A binder for this site on a Bacteroidota ABM domain-containing protein faces mixed chemistry. Helices supply aromatic rings suited to nonpolar partners, while neighbouring strands offer backbone hydrogen bonds amid side chains of opposing charge. The binder is a nanobody, numbered sequentially along its chain rather than by an antibody convention. Every structure and every gain, loss or tie described here is computed, not measured.

Target sequence: MVIEYIRYQVELSGREAFLAAYTQAAAQLDASPYCLTYQLSECLEEAGQFILRIEWTSAGEHLDGFRKSDLFPAFFAHVKGFFTSIQEMRHYQFIPLHGKKEPAA

Starting nanobody: QVQLQESGGGLVQPGGSLRLSCAASGSISRFFAMGWYRQAPGKQRELVAAILSSDLIHYADSVKGRFTISRDNAKNTVYLQMNSLKPEDTAVYYCTARRRNSRFEYWGQGTQVTVSS

Folding the sequences together gives this model.
């Protein structure tokens, strides 16, 4: 399992369009057998800065399974207008240091 | 200080090809994003193509299928192969680069591309 983080800086005039684009692109993540979870968050200290966290089954399955599938062109078509807003995009090895308290938040 | 130098522009007939080069004064592996913008007289500057450090590529719809962006880390150079050129492609083309987690873009001085019979 690997974690992909994609950081965006979106102009405030484009904020609503960005959220709508990812709402639609989520369908392609949902359809992929290699995407385990995805979460989109906005920075509280700086409006318009977002981070997308995606858990993939592996880096290879992300790059060869998702990116080379028919799902990727459909996914990318929704979000391509924000391509130049990407500030960072990297894969991270999951380190098994995690916890979840009850109730789930 | 990063310097970007474009080359390869010129005059070409419709349907012709040109290859633009953008040489960087430092290693391009340090940039998160590199790309090409163009500006025709009296028009707004528009993104033509961009490539991320992960090799993810974006093209403007008007050039998709005709233009190809690539990079060569060993030569510290980004290329734009422009095929099937049209008069509408006439513009000054600018190379750009941006570091990871930076809002600042470096810009070249531009190279003229003219497509005319």
């Amino acid at each position: 399992m690997v974690i992909e983080y994609i950081r965006y800086q979106v102009e405030l005039s484009g904020r609503e369009a960005f959220l709508a684009a990812y709402t639609q692109a989520a369908a392609q993540l949902d359809a992929s057998p290699y995407c385990l979870t995805y979460q989109l968050s906005e920075c509280l200290e700086e409006a318009g800065q977002f981070i997308l966290r995606i858990e993939w089954t592996s880096a290879g399955e992300h790059l060869d399974g998702f990116r080379k599938s028919d799902l990727f062109p459909a996914f990318f078509a929704h979000v391509k207008g924000f391509f130049t807003s990407i500030q960072e995009m990297r894969h991270y090895q999951f380190i098994p240091l995690h916890g979840k308290k009850e109730p789930a938040a | 200080q990063v310097q970007l130098q474009e080359s390869g522009g010129g005059l070409v007939q419709p349907g012709g090809s040109l290859r633009l080069s953008c040489a960087a004064s430092g290693s391009i592996s340090r940039f998160f994003a590199m790309g090409w913008y163009r500006q025709a007289p009296g028009k707004q500057r528009e993104l033509v193509a961009a490539i991320l450090s992960s090799d993810l590529i974006h093209y403007a719809d008007s050039v998709k299928g005709r233009f190809t962006i690539s990079r060569d880390n060993a030569k510290n150079t980004v290329y734009l192969q422009m095929n099937s050129l049209k008069p509408e492609d006439t513009a000054v083309y600018y190379c750009t680069a941006r570091r990871r987690n930076s809002r600042f873009e470096y810009w070249g001085q531009g190279t003229q591309v003219t497509v005319s019979s």

Mutations are always in the nanobody, and each design is built from and compared with the incumbent, the best so far.

## Design 1: L52→R

L52→R is predicted to be harmful. In CDR2, leucine rests against the target's F83 and I86, whereas the arginine variant yields no reliable bound structure. A long, charged side chain probably suits this nonpolar patch poorly. The starting nanobody remains the incumbent.

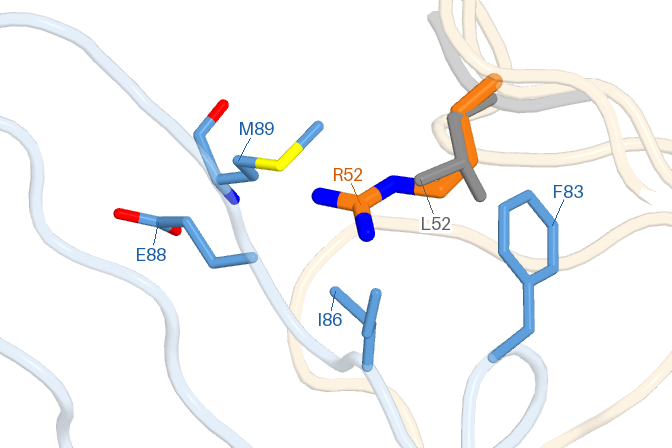
L52→R, overlaid on the earlier pose near target F83 and I86, with the old side chain gray, the new one orange and target residues blue. These views use one predicted model apiece and draw its polar contacts as dashes; the text follows the consensus of the predictions, so the two can differ.

## Design 2: R103→K

R103→K is predicted to be very helpful. This CDR3 residue keeps its contact with target Q9 and gains a salt bridge to E46. Since arginine is also positive, the advantage presumably lies in how lysine's compact amino group fits beside the carboxylate. This design becomes the incumbent.

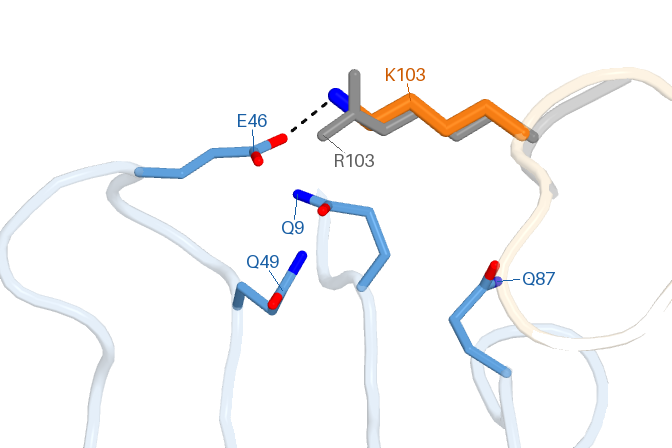
R103→K with target Q9 and E46.

## Design 3: H58→Q

The prediction for H58→Q is harmful. Histidine in CDR2 lies against target F76, K80 and F83. Glutamine keeps the aromatic neighbours but trades close packing with K80 for a hydrogen bond to its backbone, apparently a poor exchange. Histidine stays.

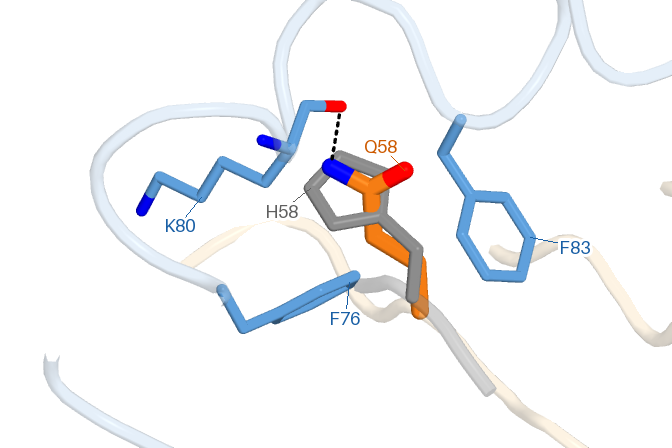
H58→Q with target F76, K80 and F83.

## Design 4: L52→R

L52→R, now alongside K103, is predicted to be severely harmful. Leucine's contacts with target F83 and I86 again give way to an uncertain binding mode, suggesting that the CDR3 salt bridge cannot compensate. The mutation is dropped.

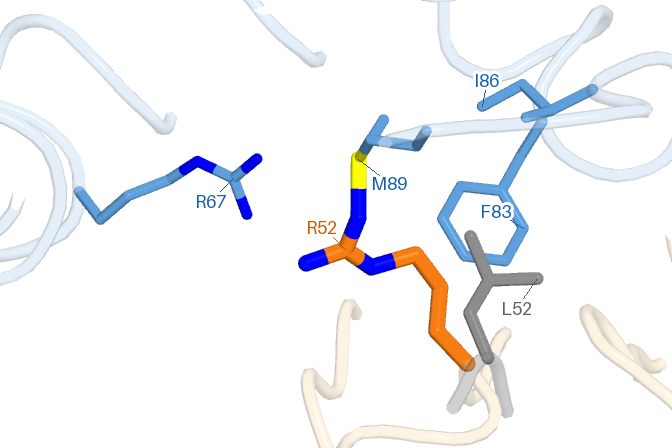
L52→R with target R67, F83, I86 and M89.

## Design 5: H58→N/N101→L

Together, H58→N/N101→L are predicted to be helpful. N58 preserves histidine's packing with target F76, K80 and F83 and adds a hydrogen bond to the K80 backbone. In CDR3, L101 gives up asparagine's hydrogen bonds to target R7 and E88, but still leans on E88 and pairs backbone to backbone with Q87.

Elsewhere, the nanobody's Y59 gains a backbone hydrogen bond to K80, and its R100 a salt bridge to E88. Neither mutation can be credited alone, and both enter the incumbent.

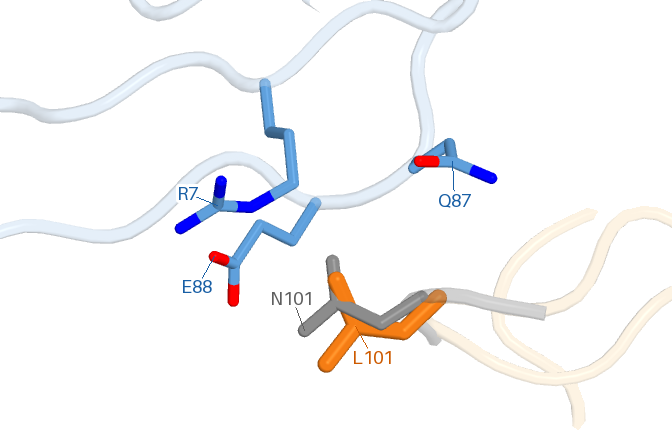
N101→L with target R7, Q87 and E88.

## Design 6: F32→Y

F32→Y is predicted to be harmful. The CDR1 ring still covers target I86, Q87 and E88, and tyrosine adds a hydrogen bond to the M89 backbone. These contacts do not explain the loss, though stripping water from the hydroxyl may cost more than the bond returns. Phenylalanine is retained.

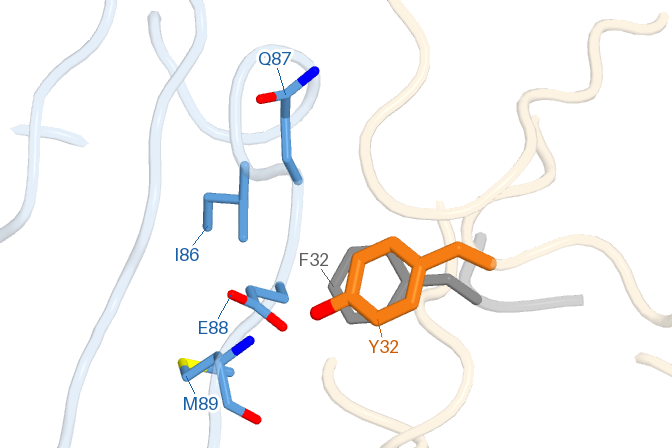
F32→Y with target I86, Q87, E88 and M89.

## Design 7: R100→Q

R100→Q is predicted to be harmless, with no clear gain. In CDR3, arginine forms a salt bridge with target E88 but brings its charge close to the positive R90. Glutamine still lies along E88 and hydrogen-bonds to R90, so the lost attraction and relieved repulsion may cancel. The incumbent keeps arginine.

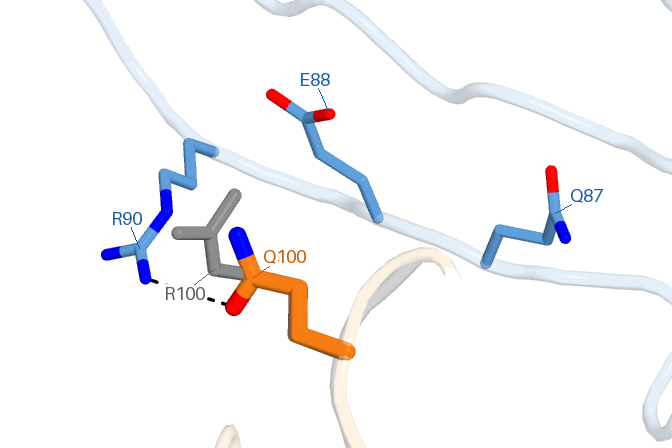
R100→Q with target E88 and R90.

## Design 8: S102→N

For S102→N, the predicted effect is neutral. Serine and asparagine alike only graze target Q87, so this CDR3 side chain seems to contribute little. The incumbent stands.

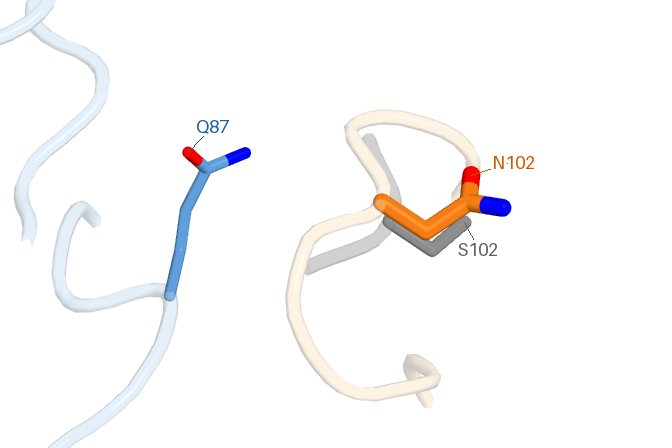
S102→N beside target Q87.

## Design 9: F32→Y/L52→R

The pair F32→Y/L52→R is predicted to be very harmful. In the incumbent, F32 covers target I86 through E88 while L52 meets F83 and I86; the variant cannot be placed with confidence. Each mutation was unfavorable alone, and their shares here cannot be separated. Neither is kept.

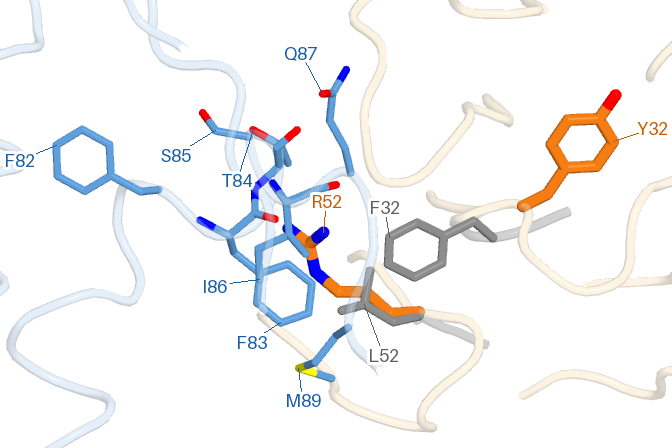
F32→Y/L52→R, overlaid on the earlier pose near target F83, I86, Q87 and M89.

## Design 10: S53→D

S53→D is predicted to be helpful. Serine at this CDR2 position has no consistent partner, whereas aspartate forms a salt bridge with target R90. The gain plausibly comes from adding a complementary charge without sacrificing an existing contact. D53 joins the incumbent.

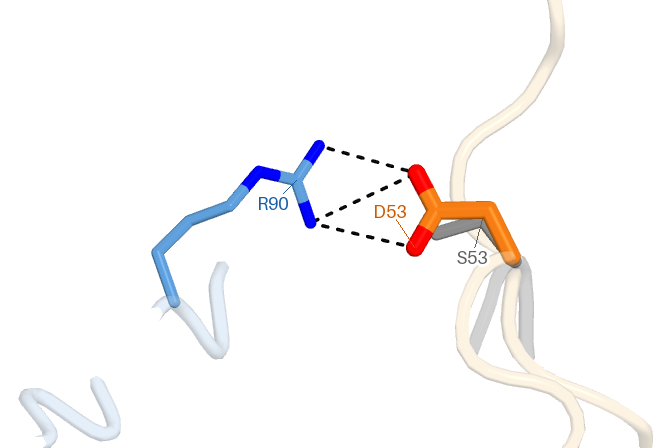
S53→D with target R90.

## Design 11: D53→N

With D53→N, the prediction is harmful. Asparagine is similar in shape but uncharged, and the salt bridge to target R90 disappears, although the nanobody's R100 now touches that residue. Taken with the serine result, this points to charge as the useful feature. Aspartate stays.

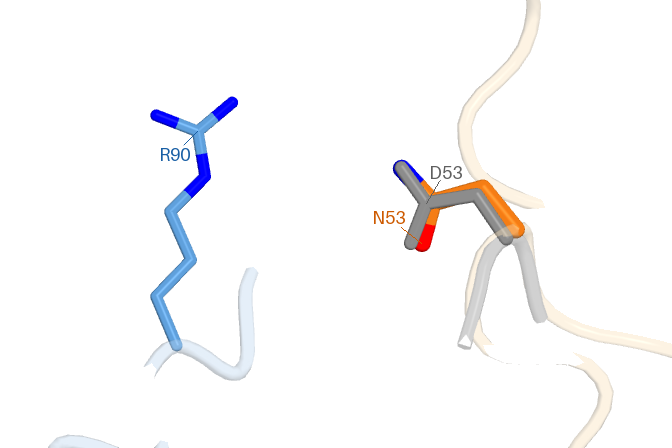
D53→N with target R90.

## Design 12: F32→I

F32→I is predicted to be strongly harmful. Isoleucine keeps contact with target E88 but loses I86 and Q87. Being nonpolar is apparently insufficient, as a shorter, branched side chain does not span the strand the way a flat ring does. F32 remains.

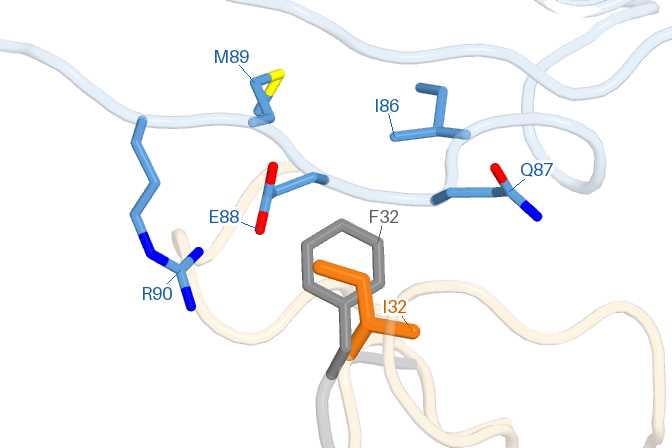
F32→I with target I86, Q87 and E88.

## Design 13: R100→S

The predicted effect of R100→S is very harmful. Arginine lies along target E88 and pairs with its charge, while the serine variant has no dependable modelled pose. Because uncharged glutamine was tolerated earlier, the likelier problem is that serine is too short to lie against E88. The incumbent is unchanged.

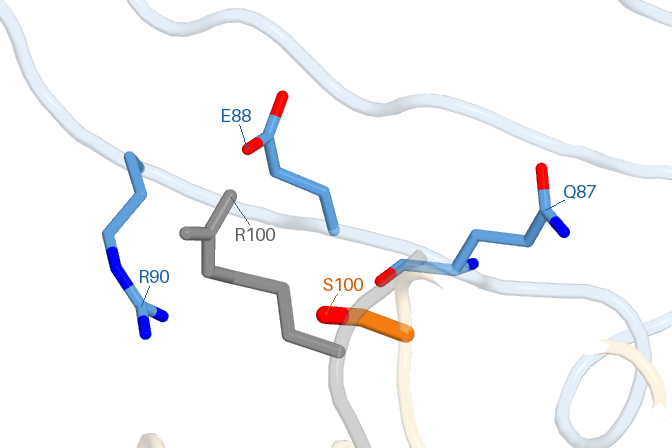
R100→S, overlaid on the earlier pose near target E88 and R90.

## Design 14: L101→E

L101→E is predicted to be harmful. Glutamate preserves the backbone pairing with target Q87 and gains packing and a salt bridge with R7, while the nanobody's S102 adds a backbone hydrogen bond to Q87. However, leucine's snug contact with E88 is replaced by neighbouring negative charges, which probably outweighs those gains. Leucine is kept.

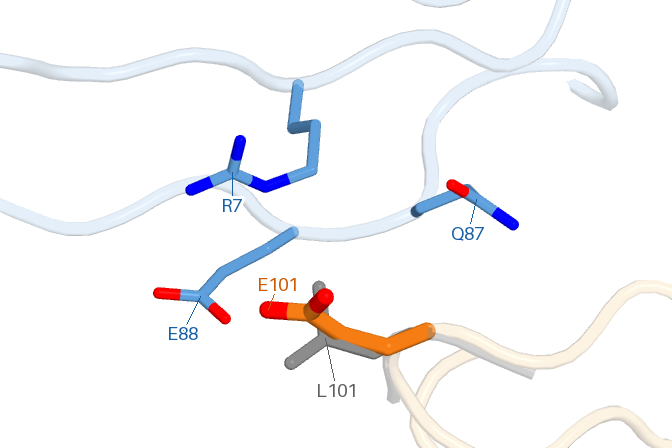
L101→E with target R7, Q87 and E88.

## Design 15: N58→L

N58→L is predicted to be harmless but brings no advantage. Leucine still nestles against target F76, K80 and F83, although the hydrogen bonds to K80 from nanobody residues 58 and 59 vanish. Given the earlier glutamine result, fitting against K80 seems to matter more than hydrogen bonding to it. The incumbent retains asparagine.

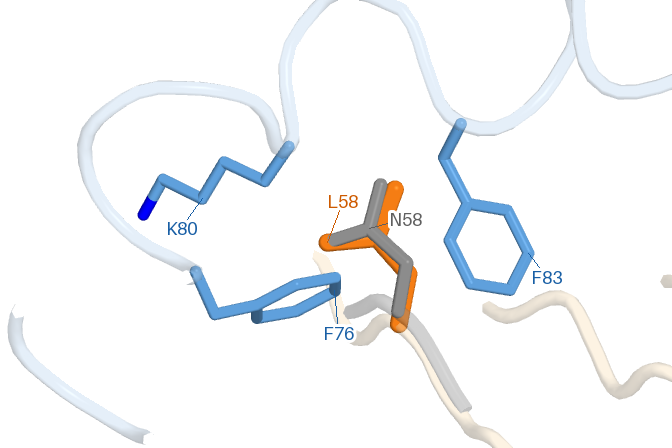
N58→L with target F76, K80 and F83.

## Design 16: A33→I

A33→I is predicted to be helpful. Alanine in CDR1 makes no steady contact, but isoleucine reaches target F83 and T84, probably filling unused space beside the helix. Meanwhile, the nanobody's L101 settles against Q87 and its L52 loses touch with I86. This design becomes the incumbent.

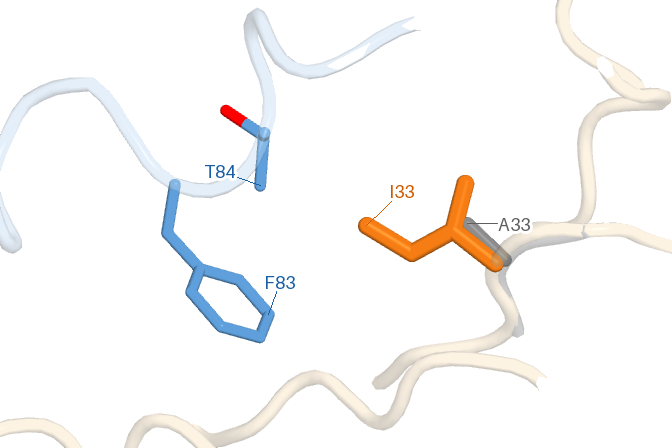
A33→I with target F83 and T84.

## What the target asks of a binder

The best design overall carries A33→I/S53→D/H58→N/N101→L/R103→K. It is predicted to be far better than the start, and its interface is modelled with confidence.

Final nanobody: QVQLQESGGGLVQPGGSLRLSCAASGSISRFFIMGWYRQAPGKQRELVAAILDSDLINYADSVKGRFTISRDNAKNTVYLQMNSLKPEDTAVYYCTARRRLSKFEYWGQGTQVTVSS

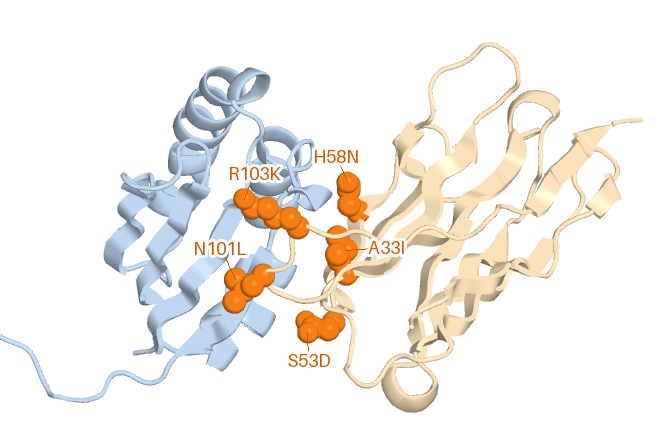
The whole final complex, with the target pale blue, the nanobody pale orange and side chains that differ from the start as orange spheres.

Around the target's F83, the predictions favor nonpolar coverage, supplied by the nanobody's I33, A50, L52 and L56. Position 58 accepts asparagine or leucine, both fitting against target F76, K80 and F83. In the framework, which was never mutated, L47 meets target T84 and D61 pairs with K80.

Along target I86 through E88, the predictions favor phenylalanine at nanobody position 32, a long side chain such as arginine or glutamine at 100, and leucine over glutamate at 101. Hydrogen bonds from the nanobody's R98, L101 and S102 hold this stretch of the target. The favored added charges are K103 facing target E46 and D53 facing target R90.

The predictions argue against arginine at nanobody position 52, tyrosine or isoleucine at 32, glutamine at 58, serine at 100 and removing the charge at 53. A new polar contact appears most useful when it preserves existing packing and avoids a neighbour of like charge.